The starting design is an 85-residue minibinder of three helices, modelled against a probable molybdenum cofactor guanylyltransferase from Campylobacterales. It meets the target mainly through its first and third helices. Every structure and outcome here comes from computation, and no affinity has been measured.

Target sequence: MNIIPFKIPCVILSGGKSSRMGEDKSLLPFGSSNSLIEYQYKRLKPYFKNLYISSKIDKFDFLNPSDLILDENQEIYSPILALYSIFKKLPNQNIFIITVDSPFVSIDSIKTLIDNSNTSDITIAQTEKTHNLCGVFSSNLIFKIEQMINEDIHKIFYLIRNSSSNIITFYDDKEFININKKEEYEESLSFIKKYYDSYN

Starting design: SRRRTPEEERRYRELADEYFAALARLFQIAMKGDPAEDDEAEAILEEMLAILRQMPGAEENEAQIQEILDLVRERKRRQRAAARQ

Here is the predicted structure of the unmutated complex.
Amino acid sequence: MNIIPFKIPCVILSGGKSSRMGEDKSLLPFGSSNSLIEYQYKRLKPYFKNLYISSKIDKFDFLNPSDLILDENQEIYSPILALYSIFKKLPNQNIFIITVDSPFVSIDSIKTLIDNSNTSDITIAQTEKTHNLCGVFSSNLIFKIEQMINEDIHKIFYLIRNSSSNIITFYDDKEFININKKEEYEESLSFIKKYYDSYN
Amino acid sequence: SRRRTPEEERRYRELADEYFAALARLFQIAMKGDPAEDDEAEAILEEMLAILRQMPGAEENEAQIQEILDLVRERKRRQRAAARQ
Repeated sequence: MNIIPFKIPCVILSGGKSSRMGEDKSLLPFGSSNSLIEYQYKRLKPYFKNLYISSKIDKFDFLNPSDLILDENQEIYSPILALYSIFKKLPNQNIFIITVDSPFVSIDSIKTLIDNSNTSDITIAQTEKTHNLCGVFSSNLIFKIEQMINEDIHKIFYLIRNSSSNIITFYDDKEFININKKEEYEESLSFIKKYYDSYN
Repeated sequence: SRRRTPEEERRYRELADEYFAALARLFQIAMKGDPAEDDEAEAILEEMLAILRQMPGAEENEAQIQEILDLVRERKRRQRAAARQ
């Protein structure tokens, strides 16, 4: 099947120290960020003309070096600093942002977010909660991000609340499940189990 | 437990990648809810078990996947029985 890829770039945010590094070991064999990031990259690659990974370090042997965006600040784990480096590399355009730990977000939902992004600087998904790093961000937000960095403000909520933002509601929250720890992984299995158990 | 060699670590990463890909496909089938995909769901669950059996320490995960596989197989048996009536 011929796929017409999205023209806006996608950047996958790899995990940082703010993830629960001590608990990732309990999700054997699936706690490796490289394993999940490679899955995310491979599944999204056919649908985006340009696909990048944002990271503090270069540890991705499957990845063309030109598709890696390194954080300019190596000492602080912050989504705001990651976005700064992304918007600096990819100026004057809309960018689809997704975290590595959201592996179930469908292409249809991504398309919905992109299709509804032309009237706002930020367009993100909401279920029972907002998914602040799943959506479309204008790289022109770099000027606001610079102000936030100068004021030592690193909360993604601040950027969203202080920008032109569109929130798209999705009523099925299962595709937005994060896999950061064993409990979330087991929740995804429980969903599958309940589906097959309901037909017995 | 011994430190894994670079080759063993690469193999573990490859197995984990395959497992997550299989999990994602199975999750999409369950979200769609189409019983016509029960044969594919069974095959995916068998693939997931085969992966887990190559991974020391994955016995709890294996038991969880076997439970789901048993549910899929029972559903298929009931569907075949209903079709004969």

On the binder's first helix, Tyr19, Phe20, Leu23 and Phe27 lie along a largely hydrophobic surface that includes target Phe30, Leu36, Phe104, Tyr185 and Ile192. The third helix follows the target's C-terminal stretch from Leu189 onward. Each mutant is made from the running best, initially the starting design, and compared with it. All swaps are in the binder.

The first mutant, Leu23Gly, removes a first-helix side chain that rests against target Tyr185. The predicted effect is negative, and the binder can no longer be placed reliably on the target. Glycine probably leaves a gap in the hydrophobic interface, and its flexibility may also loosen the helix.

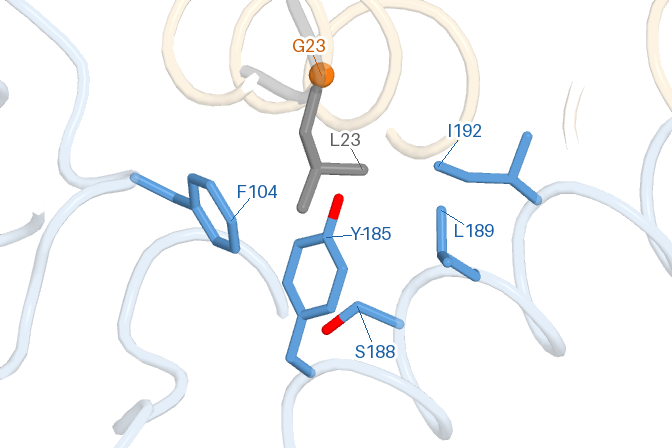
Leu23Gly near target Phe104, Tyr185 and Ile192, with the old side chain in gray, the new residue in orange and target residues in blue. Only one of the repeated predictions is pictured each time, with dashes for its possible hydrogen bonds; the description keeps to bonds found in a majority of the models.

Phe20Ser comes paired with Glu74His. Binder Phe20 lies against target Phe30, Leu36 and Ile179, while Glu74, on the third helix, only grazes target Asn200. The predicted effect is neutral. Ser20 hardly reaches the old partners, and His74 stays peripheral. Elsewhere, binder Tyr19 meets target Leu28 and binder Asn61 hydrogen-bonds to target Tyr185, which may offset the loss of the ring.

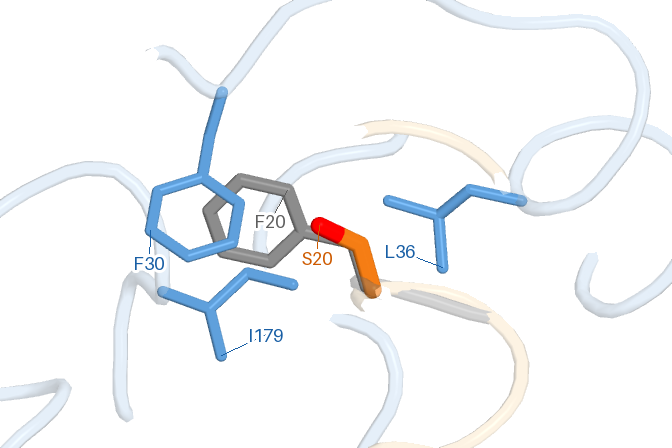
Phe20Ser beside target Phe30, Leu36 and Ile179, with the old binder laid onto the new pose.

Leu71Phe enlarges a third-helix residue that touches target Tyr196 and Asp197. The prediction is essentially unchanged. The ring keeps both partners and adds target Lys193, while binder Arg78 leaves target Asn200. With charged side chains making up much of this neighborhood, extra hydrophobic bulk may have little to gain.

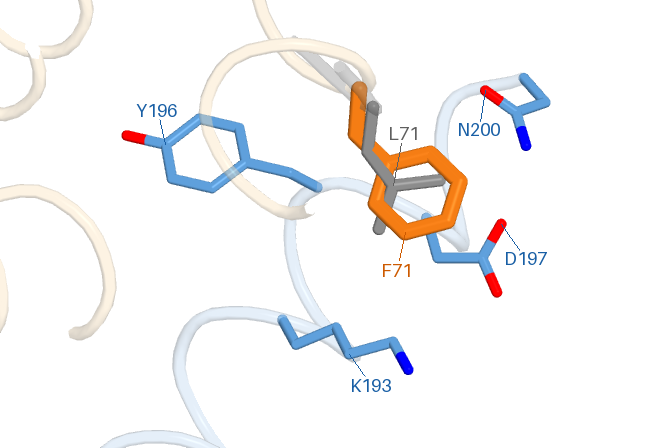
Leu71Phe with target Lys193, Tyr196, Asp197 and Asn200.

The next mutant combines Asn61Leu and Arg78Gln, toward opposite ends of the third helix. Binder Asn61 brushes target Leu28, Pro29, Phe30 and Tyr185, and binder Arg78 leans on target Asn200. Together they have a negative predicted effect, leaving no dependable model of the complex. There are thus no new contacts to explain the result, and neither swap can be singled out.

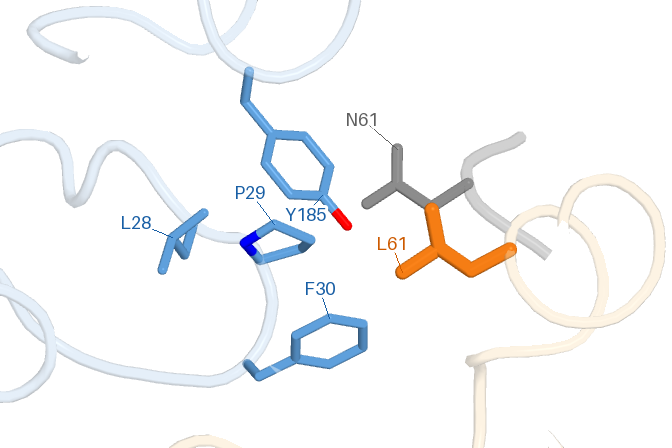
Asn61Leu with target Leu28, Pro29, Phe30 and Tyr185.

Asn61Met changes the same lightly engaged asparagine on its own. Here the predicted effect is neutral. Methionine settles against target Pro29 and Tyr185, so the position can accept a flexible hydrophobic side chain, though the closer contact brings no evident benefit.

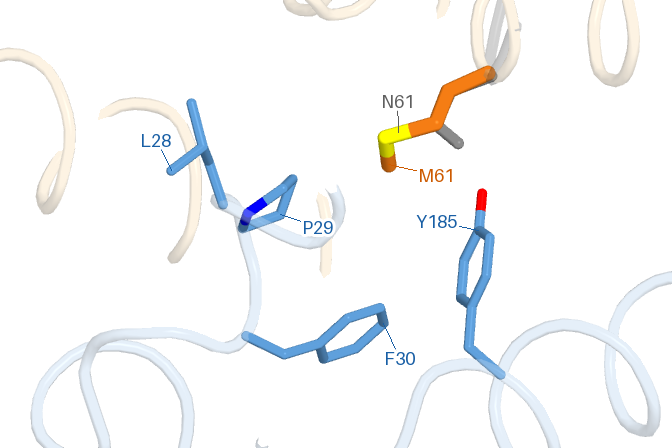
Asn61Met with target Leu28, Pro29, Phe30 and Tyr185.

Ile65Leu and Arg75Val both alter the third helix. Binder Ile65 touches target Leu189, while binder Arg75 hydrogen-bonds to target Tyr195 and lies along Tyr195, Tyr196 and Tyr199. The pair makes little predicted difference. Leu65 keeps the isoleucine's partner, and Val75 retains only target Tyr199, suggesting that the arginine's hydrogen bond is dispensable.

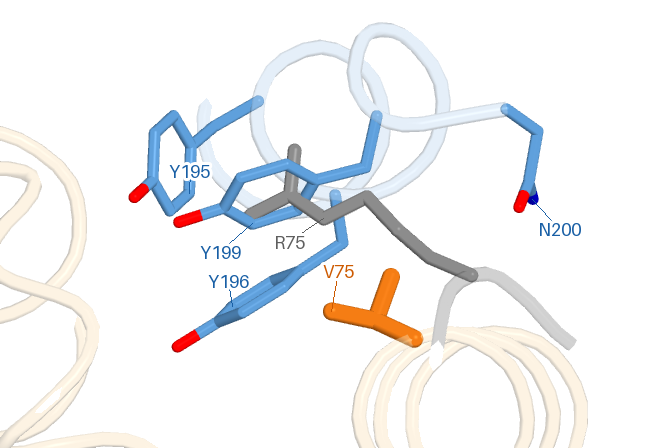
Arg75Val among target Tyr195, Tyr196, Tyr199 and Asn200.

Phe20Trp puts a larger ring where the binder's first helix meets target Phe30, Leu36 and Ile179. The predicted effect is strongly positive, and this mutant becomes the running best. Trp20 keeps target Leu36 and Ile179 and reaches Leu28 and Tyr39 in place of Phe30. Binder Arg13 also gains a salt bridge to target Glu38. The indole probably fills this hydrophobic site more completely. Since serine is about as good as phenylalanine here, the original ring may be too small to make full use of it.

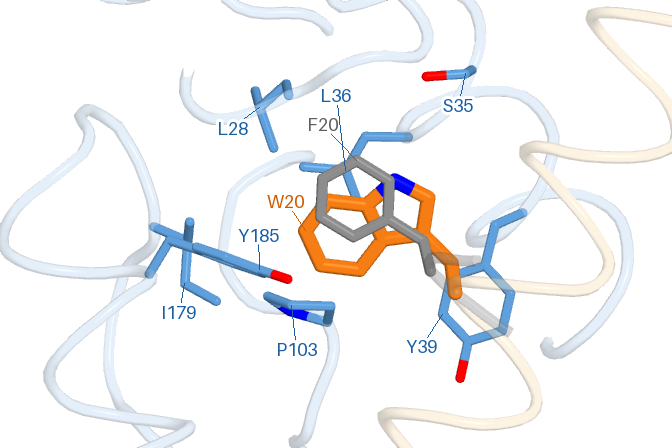
Phe20Trp with target residues including Leu28, Leu36, Tyr39 and Ile179.

With Trp20 in place, Arg75His replaces the arginine that hydrogen-bonds to target Tyr195 and rests on Tyr195 and Tyr196. The predicted effect is negligible, and the swap is not kept. His75 touches only target Tyr196, another sign that little depends on that hydrogen bond alone.

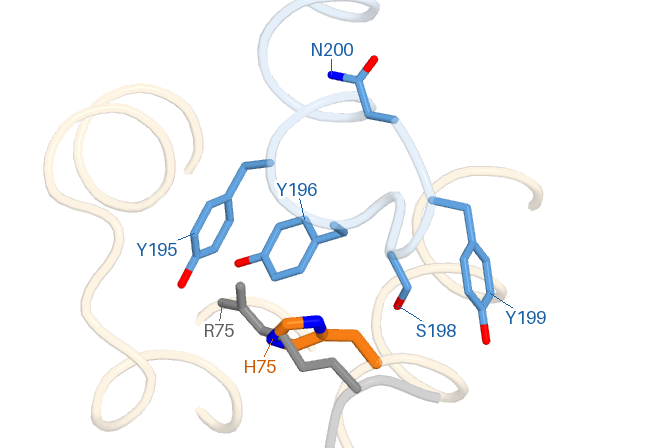
Arg75His near target Tyr195, Tyr196 and Tyr199.

Met31Asn is tried with Gln79Val. Binder Met31, near the end of the first helix, contacts target Lys174, Glu175 and Phe191, while Gln79 on the third helix has no lasting partner. The predicted effect is positive, and both swaps are carried forward. Asn31 stays against target Phe191 and hydrogen-bonds to target Asp173 and the backbone of Lys174. Binder Gln28 also bonds to the backbone of target Phe104. A short polar side chain plausibly suits this charged loop better than methionine does. Val79 makes no steady contact, but its contribution cannot be separated out.

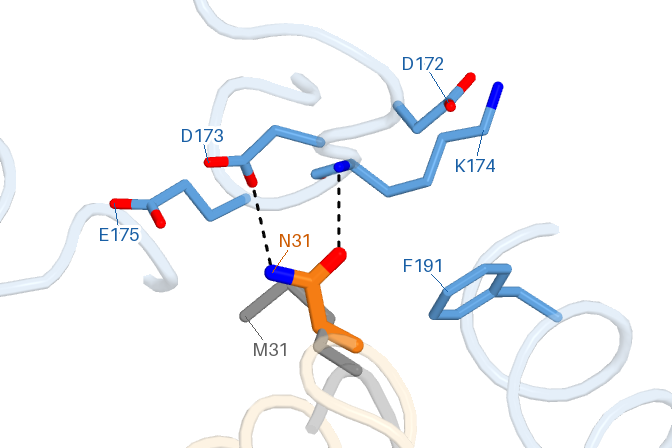
Met31Asn beside target Asp173, Lys174, Glu175 and Phe191.

Next come Asp17Val and Leu71Ala. On the first helix, Asp17 sits just within reach of target Glu38, Tyr39 and Lys42, and on the third, Leu71 now rests on target Lys193. This pair has a positive predicted effect and joins the running best. Val17 fits against target Ser35, Glu38 and Tyr39, binder Trp20 gains a hydrogen bond to target Ser35, and Ala71 keeps only faint contact. Trading a carboxylate near target Glu38 for a compact nonpolar group may relieve repulsion and improve the fit, although neither swap is tested alone.

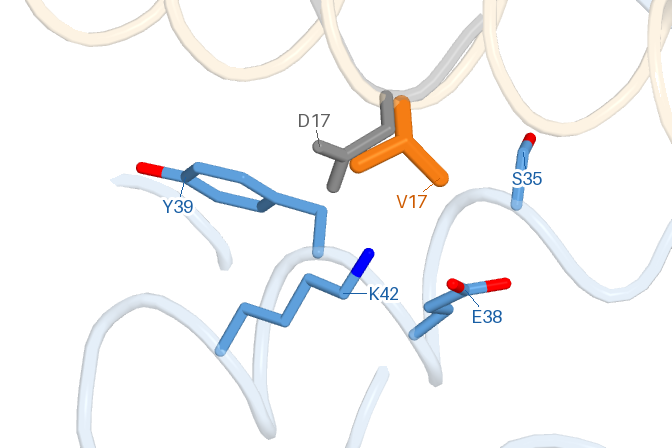
Asp17Val with target Ser35, Glu38, Tyr39 and Lys42.

Arg13Ala and Leu26Ala shorten two first-helix side chains. The arginine touches target Asn34 and Ser35 and forms salt bridges with target Glu38 and Asp61, while the leucine lies on target Ile192. The prediction hardly moves, so the running best stands. Both alanines lose nearly all contact, but binder Arg10 takes over the salt bridges, which may cushion the loss of Arg13.

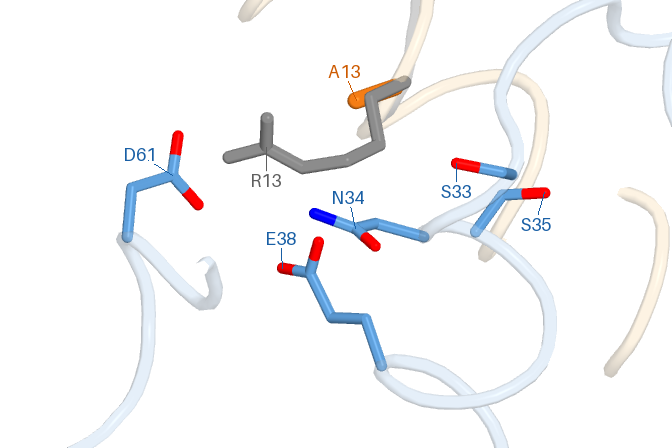
Arg13Ala near target Asn34, Ser35, Glu38 and Asp61.

Leu23Lys and Leu26Lys change neighboring turns of the first helix, where Leu23 touches target Phe104 and Tyr185 and Leu26 touches target Ile192. The predicted effect is strongly negative, and no trustworthy bound arrangement emerges. The likely cost is burying charged groups against a hydrophobic surface. Binder position 26 tolerates alanine, so lost leucine contact there seems an insufficient explanation, but the share of each lysine is unknown.

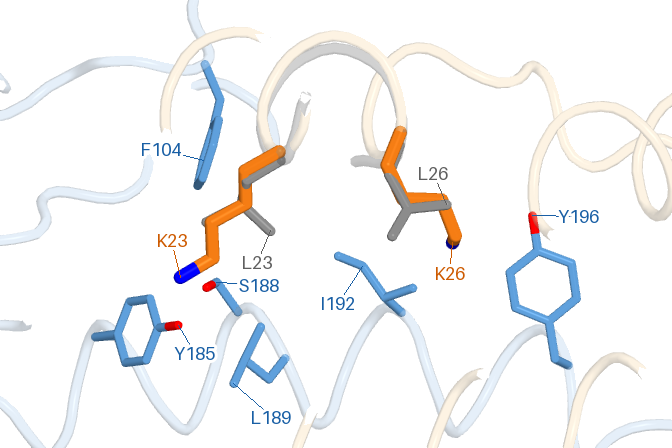
Leu23Lys and Leu26Lys laid onto the earlier design's pose, near target Phe104, Tyr185 and Ile192.

Another mutant joins Ala30Tyr with Asp38Lys. Binder Ala30, late in the first helix, sits against target Ile192 and Tyr195, and Asp38 on the second helix skims target Tyr196. A large negative predicted effect follows. Tyr30 keeps the alanine's partners and adds target Lys174, and Lys38 hydrogen-bonds to target Tyr195, while binder Asn31 loses target Phe191. These contacts do not readily explain so large a drop. The tyrosine may crowd a close approach between helices, though the charge reversal could also matter.

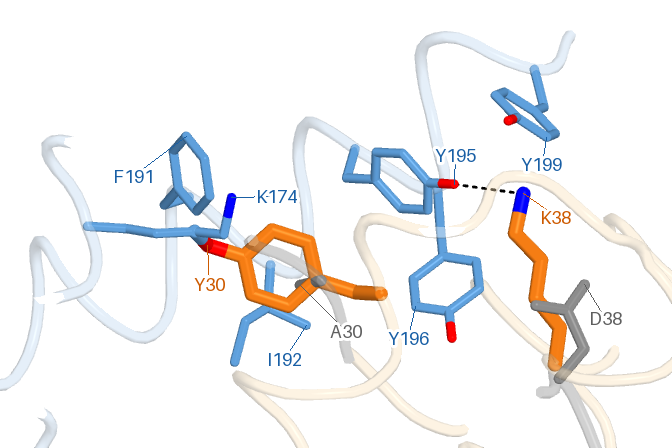
Ala30Tyr and Asp38Lys with target Lys174, Phe191, Ile192, Tyr195 and Tyr196.

Leu23Phe returns to the leucine lying against target Phe104 and Tyr185. Its predicted effect is neutral, and leucine stays. The ring holds both partners and extends to target Leu189 and Ile192. Taken with the glycine and lysine mutants, this suggests that the position needs a substantial hydrophobic side chain and that leucine is already enough.

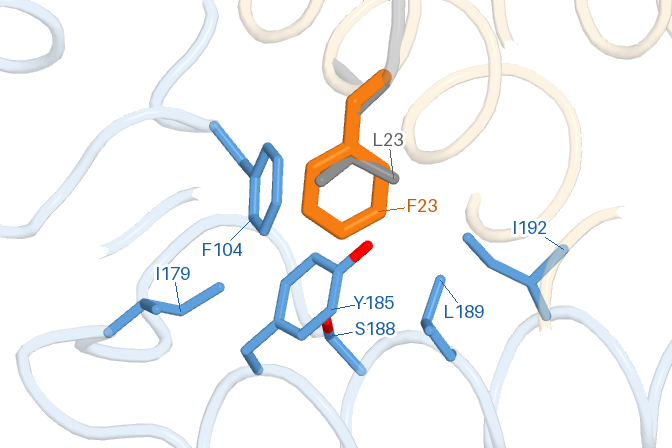
Leu23Phe among target Phe104, Tyr185, Leu189 and Ile192.

Tyr12Leu and Ala21Leu are both on the first helix, where Tyr12 touches target Phe30 and Ala21 touches target Tyr39. There is no appreciable predicted effect, and neither is kept. Leu12 has no persistent contact, whereas Leu21 reaches target Arg43 as well as Tyr39. A loss and a gain may cancel, or both positions may simply be permissive.

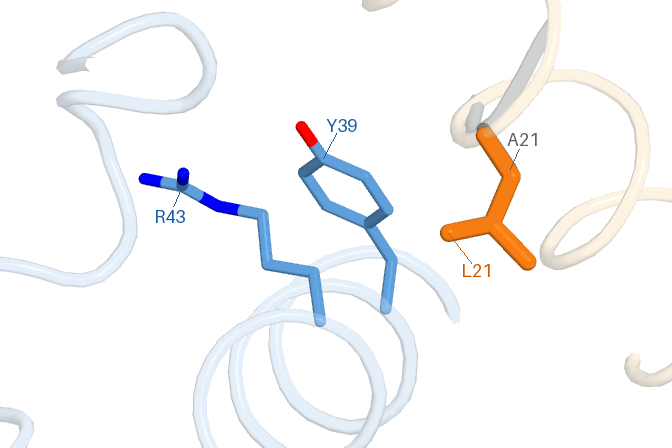
Ala21Leu beside target Tyr39 and Arg43.

Gly33Phe is paired with Val72Tyr. Binder Gly33, in the loop after the first helix, hydrogen-bonds through its backbone to target Tyr195, and Val72 on the third helix rests on target Tyr196. For this mutant the predicted effect is negative. Phe33 lies against target Tyr195 and Tyr199, and Tyr72 stays on target Tyr196, but the hydrogen bonds to Tyr195 from both the binder's loop and its Arg75 disappear. The added rings may disturb the local fit, or the loop may need glycine's flexibility.

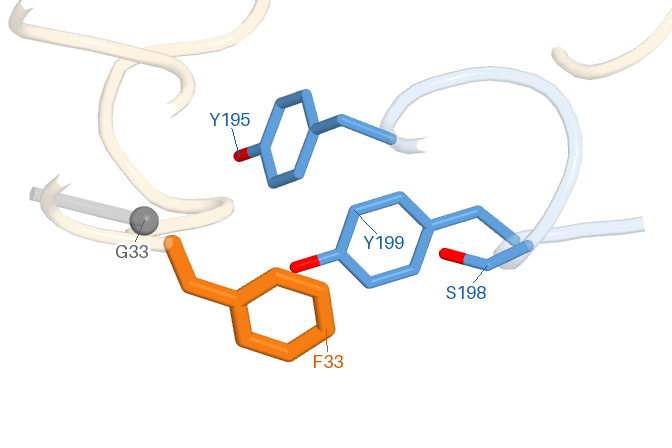
Gly33Phe with target Tyr195, Ser198 and Tyr199.

Glu60Tyr replaces a third-helix glutamate that forms a salt bridge with target Lys182 but also lies near the like-charged target Glu186. The predicted effect is neutral. Tyr60 only brushes target Glu186, so an attraction and a repulsion are removed together and may roughly balance.

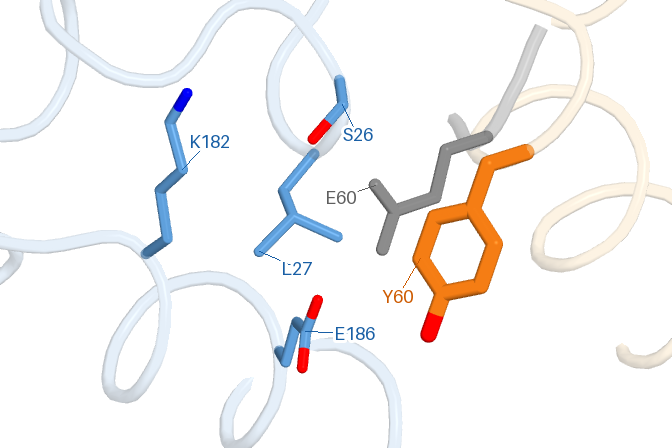
Glu60Tyr with target Ser26, Leu27, Lys182 and Glu186.

The best design overall carries Asp17Val, Phe20Trp, Met31Asn, Leu71Ala and Gln79Val. Relative to the start, their combined predicted effect is strongly positive, and the interface is modelled with confidence.

Final design: SRRRTPEEERRYRELAVEYWAALARLFQIANKGDPAEDDEAEAILEEMLAILRQMPGAEENEAQIQEILDAVRERKRRVRAAARQ

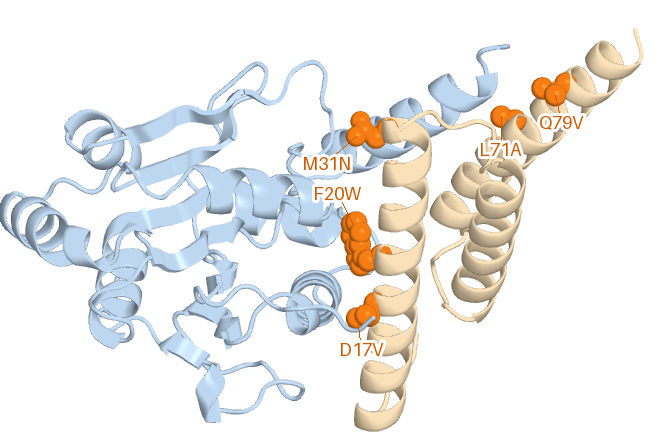
The whole final complex, with the target in pale blue, the binder in pale orange and the side chains that differ from the start as orange spheres.

Against this target, the predictions favor a binder whose first helix presents a well-fitted hydrophobic face. The clearest preference is tryptophan at binder position 20, against target Leu36 and Tyr39. Binder position 23 is best served by leucine or phenylalanine over target Phe104 and Tyr185. Binder Tyr19 and Phe27 extend this face, and Ile65, Ile68 and Val72 support it from the third helix, though their importance is inferred from contacts alone. At the edges, the favored design has valine at 17 beside target Glu38 and a hydrogen-bonding asparagine at 31 beside target Asp173, each introduced along with a second swap.

The predictions disfavor glycine at binder position 23 and lysines at 23 and 26 together. They also argue for keeping binder Ala30 and Gly33 small near target Tyr195, with the caveat that both are changed only in pairs, and against combining Asn61Leu with Arg78Gln. Binder positions 13, 60, 71 and 75 accept quite different side chains, and added contact alone is no guarantee of better predicted binding.